Nanobody substitutions against a glycerol dehydratase reactivase small subunit

Target, a Clostridiaceae protein of the glycerol dehydratase reactivase beta/small subunit family: MKTKRPVIKVFVTKTSEAFLKEVLAGIEEEGVLYEVESCEYGSAKDLATIAAAESLLETGIGIDKEFACITICKLPKNSALQSYSCLDNAQLRLAGSNAARIIKGLPLKY

Starting nanobody (VHH): QVQLVETGGGLVQPGGSLRLSCTASGFTFSSNSMTWYRQAPGKQRELVAVISASGSSTNYTDSVRGRFTISRDNTKNMVYLQMNSLKPEDTAVYYCNVRGSKSWGQGTQVTVSS

Computed backbone of the complex, before any changes:
Amino acid sequence: MKTKRPVIKVFVTKTSEAFLKEVLAGIEEEGVLYEVESCEYGSAKDLATIAAAESLLETGIGIDKEFACITICKLPKNSALQSYSCLDNAQLRLAGSNAARIIKGLPLKY
Amino acid sequence: QVQLVETGGGLVQPGGSLRLSCTASGFTFSSNSMTWYRQAPGKQRELVAVISASGSSTNYTDSVRGRFTISRDNTKNMVYLQMNSLKPEDTAVYYCNVRGSKSWGQGTQVTVSS
């Protein structure tokens, strides 16, 4: 019998894969599992929304050329507050670590 | 070959309802999440709704939450969008899509006008 694993889903556009390393490092330092999917189309916010819908942890990260975004399926309008600039590796690191910390119920880093 | 055919669009007054349908082929439908996008004149395509492969999980963009409902029938390879309480700003061509792909159908026009 095969079942889905409880992971954060990370969706990234093919042209933005260079930003993955730092985001994934942020998730890994918090000890949460993830799966990565490369996509042909979508903004960071839209991809995060799709990824969250596919995640058993109800948490998705979307990455495009400009942003890494976190979305959580069950949160109301304020879920979009989690946008992090791809121009800053520290922001990319925070995107990964904060997605994991939301799942763990821990305070977000800044 | 991914093929997506959208139907059900039309002209409706503000406050009205429409139900869009999308017939999908060329991929394992039941193993893939499905989405609805829309594109208004002069704007980029934007996500409207997503439904997981099993249909157990959905999500919506804020502007349609509470008014639109995405659903699917995996026995018929169809995805639907029930649109209630329509507003003029919902006017767009609506497209279904298989998660994050560049494969698009012709779309179906929805026009909300008094």

The site includes a target helical stretch from K45 to E54, strand residues F11, E37 and C39, and loop residues E40 and Y41. The binder's CDR1 and CDR2 meet the helix, CDR3 reaches the target's E37, E40, Y41 and E54, and framework Y37 and W104 rest on target Y41. Numbering is sequential along each chain, not by an antibody scheme. All structures and binding outcomes here come from computation, not experiment. Each round alters the best design so far, the incumbent.

Round 1. S33L and N59Y replace a CDR1 serine hydrogen-bonded to target E54 and a CDR2 asparagine lying against target T49. Judged against the incumbent, the variant's predicted hold is far looser. No reliable pose emerges. A lost hydrogen bond or added bulk could be responsible, and the substitutions cannot be separated.

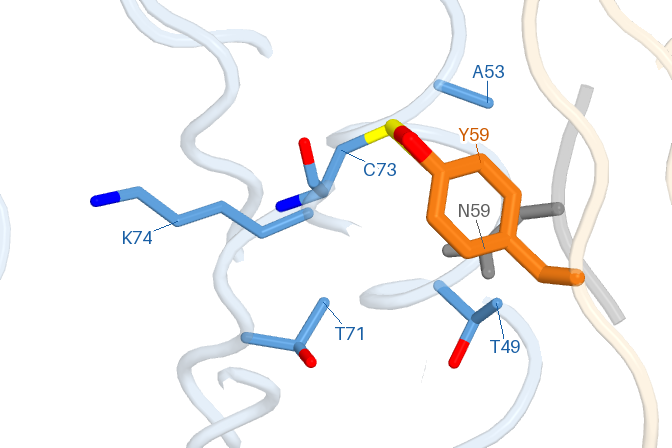
N59Y near target T49, A53 and C73, with the old side chain gray, the new one orange and target residues blue. These views use one predicted model apiece and draw its polar contacts as dashes; only those that persist from model to model count as bonds in the text.

Round 2. S52N changes a CDR2 serine that only grazes target A53. The variant is predicted to engage the target more strongly than the incumbent. N52 brushes target K4 and A53, contacts too faint to explain the gain. S52N is carried forward.

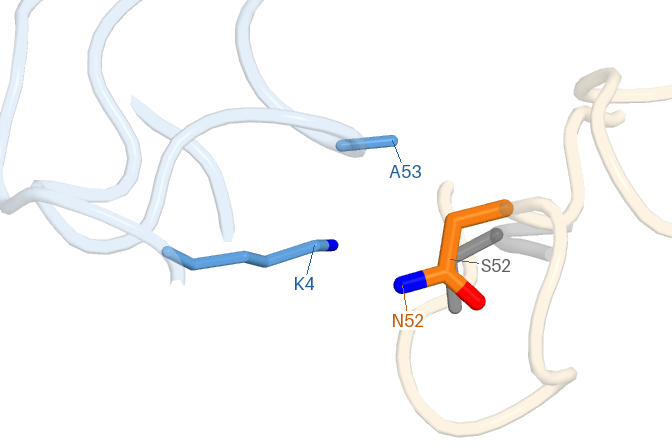
S52N with target K4 and A53.

Round 3. G100P replaces a CDR3 glycine whose backbone hydrogen-bonds to the backbone of target E40 and Y41. Modelling suggests that this hinders recognition. P100 finds no lasting contact, and binder S57 loses its bond to target A53. Proline has no amide hydrogen and restricts the backbone, which probably undoes the pairing. The incumbent stays.

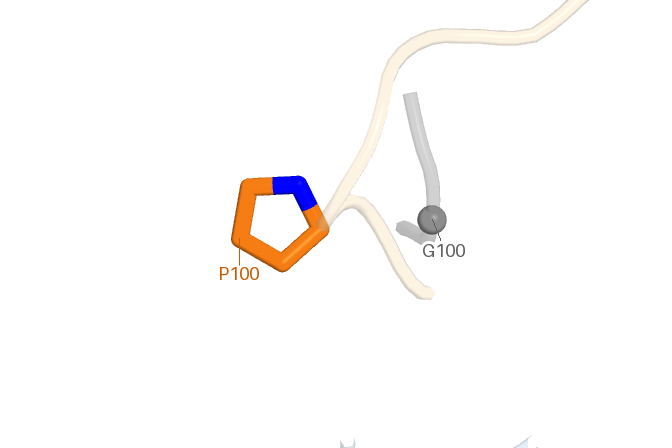
G100P, with the old binder overlaid on the new pose and no target residue close enough to draw.

Round 4. S57W and N59L alter CDR2, where S57 hydrogen-bonds to the backbone of target A53 and N59 touches target T49 and C73. The predicted hold is much looser than the incumbent's. W57 lies against target A53 and C73 without the hydrogen bond, and L59 keeps only target T49. This edge may prefer small polar groups, though neither substitution is isolated. Both are dropped.

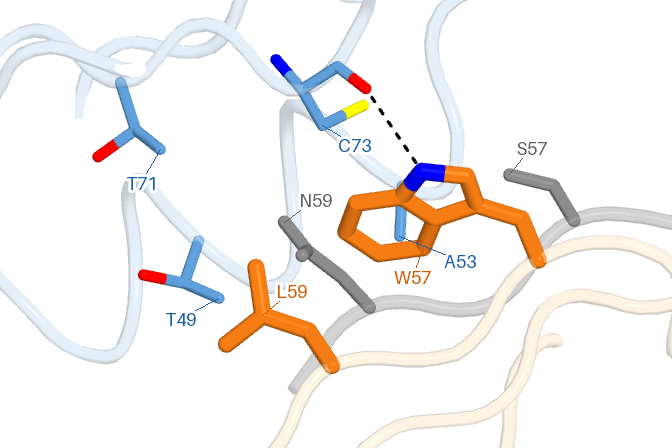
S57W and N59L with target T49, A53, T71 and C73.

Round 5. R99L replaces the CDR3 arginine that forms salt bridges with target E37 and E54, close to the like charge of target K9. The variant is expected to engage far less strongly, and its placement is uncertain. It likely suffers from leaving both glutamates without a positive partner from the binder. R99 stays.

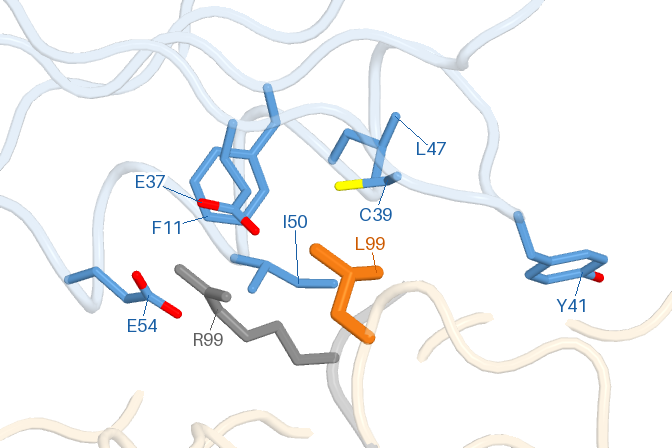
R99L overlaid on the earlier pose, with target F11, E37 and E54.

Round 6. T35F and G100N change a CDR1 threonine resting on target I50 and the glycine paired with target E40 and Y41. The model suggests that recognition is severely hindered. It gives no dependable pose, so crowding by either larger side chain is only a guess. Neither is kept.

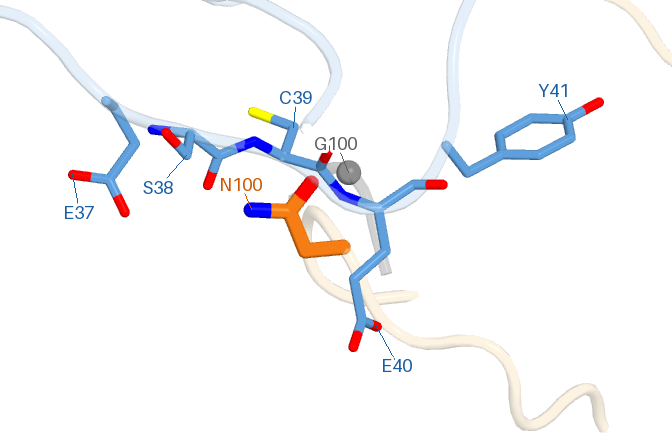
G100N overlaid on the earlier pose, with target C39, E40 and Y41.

Round 7. S101F replaces a CDR3 serine in faint contact with target E40 and Y41. Against the incumbent, the computed hold is looser. F101 merely skims target Y41, and binder R99 stops packing on target E37. The ring seems to disturb the loop without finding a surface to cover, and S101 stays.

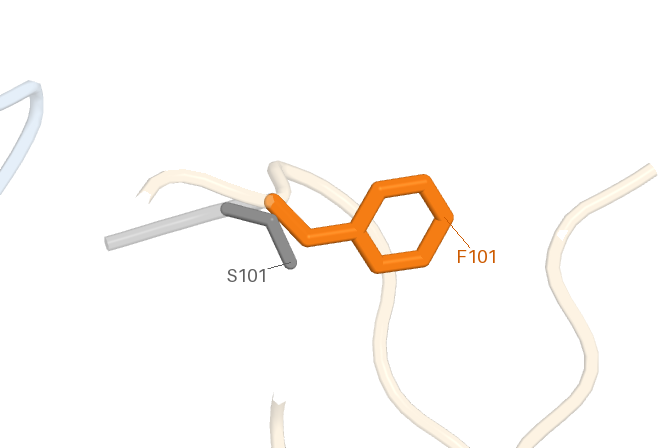
S101F, with the old binder overlaid on the new pose and no target residue within drawing range.

Round 8. S33R and G100P replace the serine bonded to target E54 and the glycine paired with target E40 and Y41. The variant is predicted to engage more strongly than the incumbent. R33 lies across target F11, I50 and E54 and forms salt bridges with target E37 and E54, while P100 touches target I50. Since G100P alone was unfavorable, the arginine probably drives the gain, its long stem covering nonpolar surface and its tip meeting the acids. Both are carried forward.

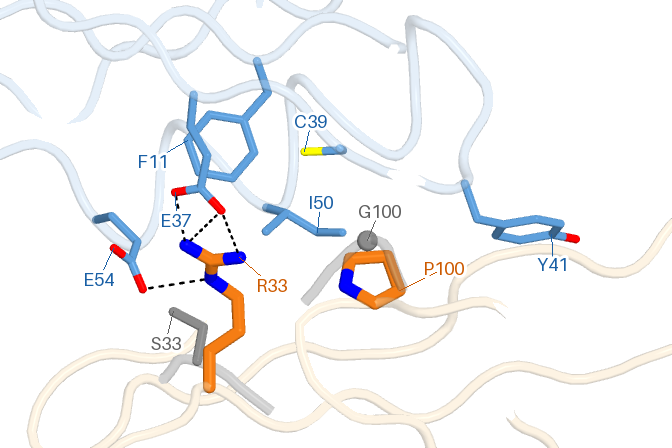
S33R and G100P with target F11, E37, I50 and E54.

Round 9. R33I replaces that arginine, which spans target F11, I50, E37 and E54. Modelling suggests that this hinders recognition. The pose shifts, and I33 touches only target A53 and E54. Binder D62 gains a salt bridge to target K45, but this apparently cannot offset the lost reach and charge. R33 stays.

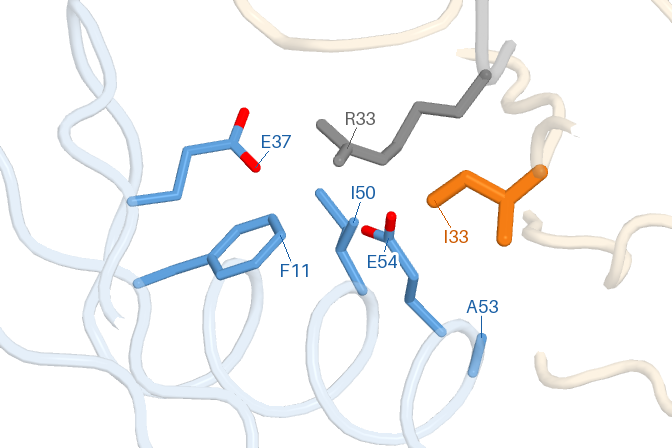
R33I with target F11, E37, A53 and E54.

Round 10. P100I changes the proline resting on target I50. The predicted hold is firmer than the incumbent's. I100 nestles among target F11, C39, Y41 and I50. Binder N97 and the backbone of binder S101 now hydrogen-bond to target Y41, and binder K102 trades a backbone bond to target E40 for a salt bridge. Isoleucine likely fills a hydrophobic hollow while settling the surrounding loop. It is carried forward.

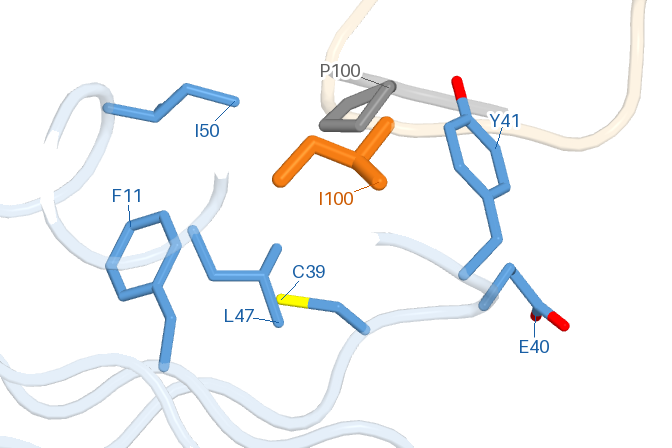
P100I with target F11, C39, Y41 and I50.

Round 11. R33T puts a short polar residue in place of the arginine contacting target F11, I50, E37 and E54. The variant is expected to engage less strongly. T33 hydrogen-bonds to target E54, and binder R99 picks up a salt bridge there, but binder Y37 and N97 lose target Y41. Threonine seems able to supply only a fraction of what arginine does, and the incumbent stands.

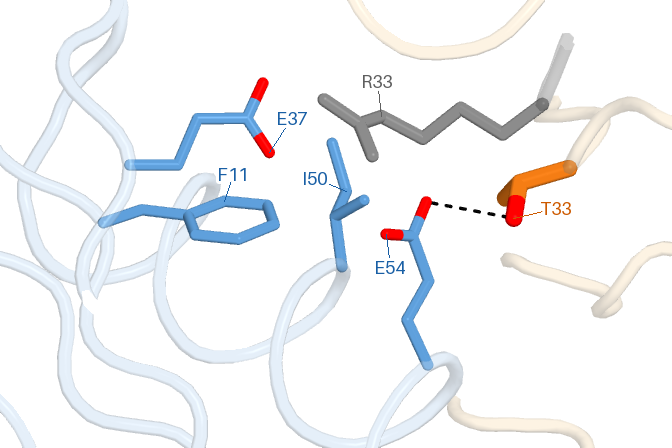
R33T with target F11, E37, I50 and E54.

Round 12. R33T and R99W replace both arginines, R33 bridging target E37 and E54, and R99 bridging target E37. The model suggests that recognition is greatly hindered, and it settles on no trustworthy pose. As in round 5, the acidic pair has no arginine left to meet it, a plausible cause. Both are dropped.

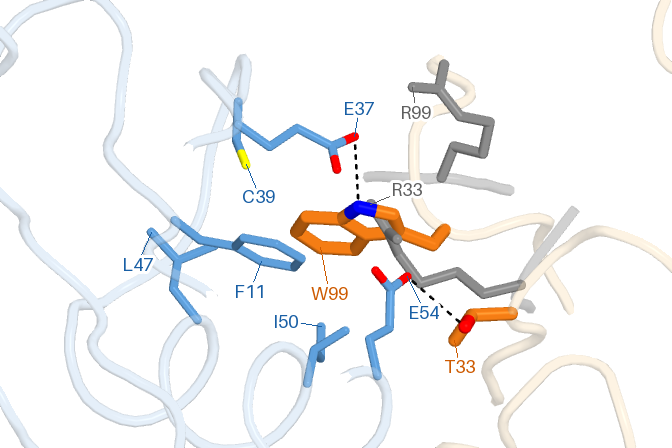
R33T and R99W with target F11, E37, I50 and E54.

Round 13. I100L swaps in an isomer of the residue touching target F11, C39, Y41 and I50. Judged against the incumbent, the computed hold is far looser. L100 keeps the other contacts but misses target Y41, which also loses its hydrogen bonds to binder N97 and S101. Shape appears to matter beyond hydrophobicity, perhaps because isoleucine branches nearer the backbone. I100 stays.

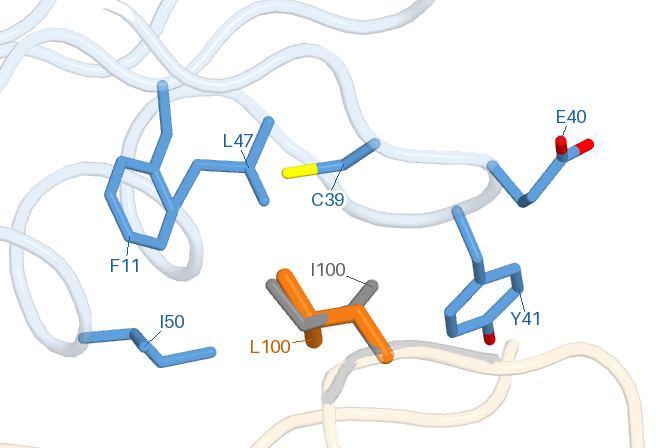
I100L with target F11, C39, Y41 and I50.

Round 14. R99W alone replaces the arginine paired with target E37. The variant is predicted to engage about as strongly as the incumbent. In a shifted pose, W99 covers the target's F11, E37, C39 and L47, while binder R33 stops packing on target F11, I50 and E54. New packing may balance the old, and the charge at binder position 99 looks dispensable when R33 is present. The incumbent is retained.

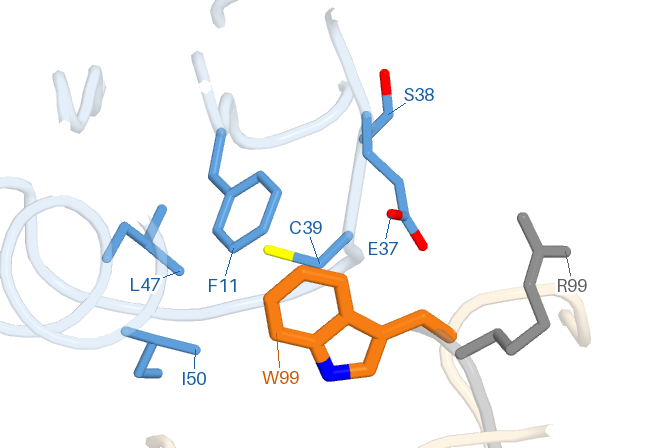
R99W, with the old binder overlaid on the new pose, near target F11, E37, C39 and L47.

Round 15. R33Q substitutes a neutral amide for the arginine that covers target F11 and I50 and bridges target E37 and E54. Modelling suggests that this strongly hinders recognition. Q33 touches target E54 and hydrogen-bonds to the backbone of target I50, but forms no salt bridge. Lost charge and reach are again the likely cause, though the contacts do not explain why the drop is so large. R33 stays.

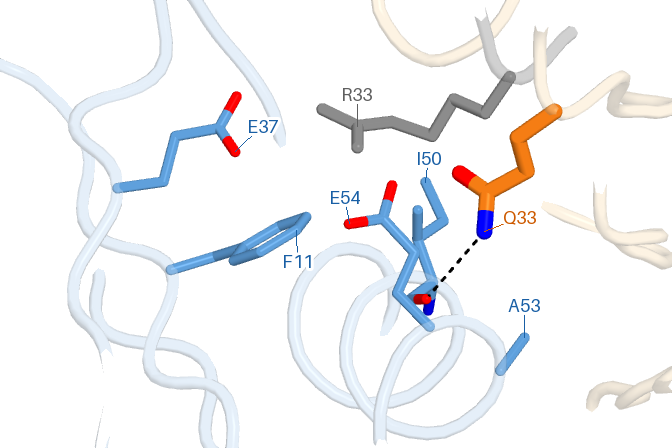
R33Q with target E37, I50 and E54.

Round 16. N97F replaces the CDR3 asparagine hydrogen-bonded to target Y41. The predicted hold is looser than the incumbent's. F97 makes no persistent contact, and binder I100 loses target F11, C39 and Y41. The asparagine probably helps keep the loop seated, and it is retained.

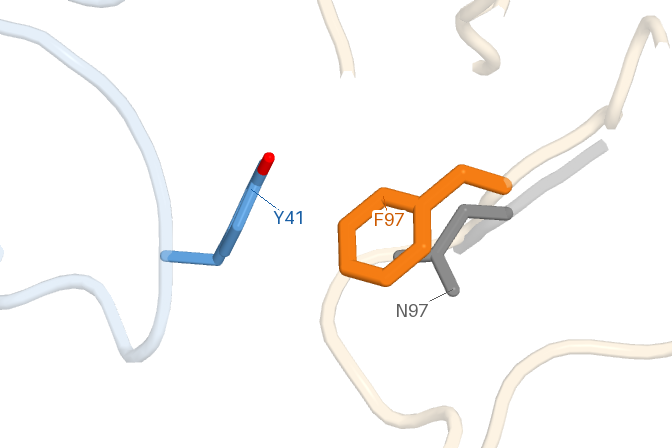
N97F with target Y41.

The best design is the round 10 variant, which differs from the start by S33R, S52N and G100I. It has a confidently modelled interface and is predicted to bind far better than the starting nanobody.

Final sequence: QVQLVETGGGLVQPGGSLRLSCTASGFTFSSNRMTWYRQAPGKQRELVAVINASGSSTNYTDSVRGRFTISRDNTKNMVYLQMNSLKPEDTAVYYCNVRISKSWGQGTQVTVSS

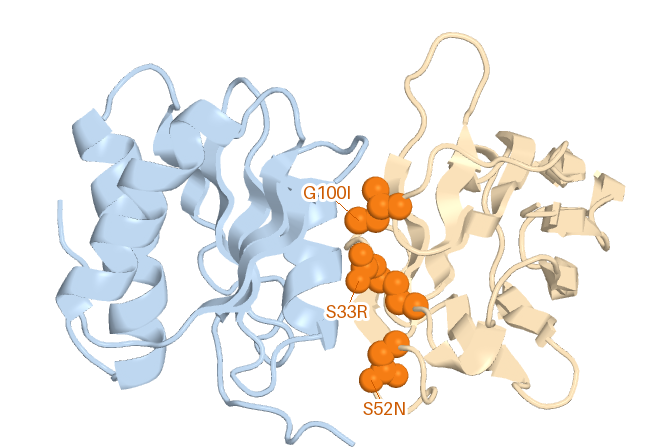
The final complex, with the target pale blue, the binder pale orange and side chains that differ from the start as orange spheres.

The predictions favor a binder that serves both the target's acidic pair, E37 and E54, and the hydrophobic patch formed by its F11, C39, Y41 and I50. Arginine at binder position 33 reaches both, and isoleucine at 100 fits the patch. Binder position 99 accepts arginine or, with R33 present, tryptophan. Around target Y41 and E40, the preferred arrangement has small polar N97 and S101, a positive K102, and the framework aromatics Y37 and W104. Along the target helix, the binder's L47 and V50 supply packing while its S57 and N59 hydrogen-bond to the backbone. Binder N52 is favored for no evident reason.

The models disfavor leaving the glutamates without an arginine, replacing R33 with a shorter neutral residue, leucine at 100, proline there without R33, and phenylalanine at 97 or 101. Larger or more hydrophobic residues at binder positions 35, 57 and 59 also fare poorly, though they appear only in paired substitutions.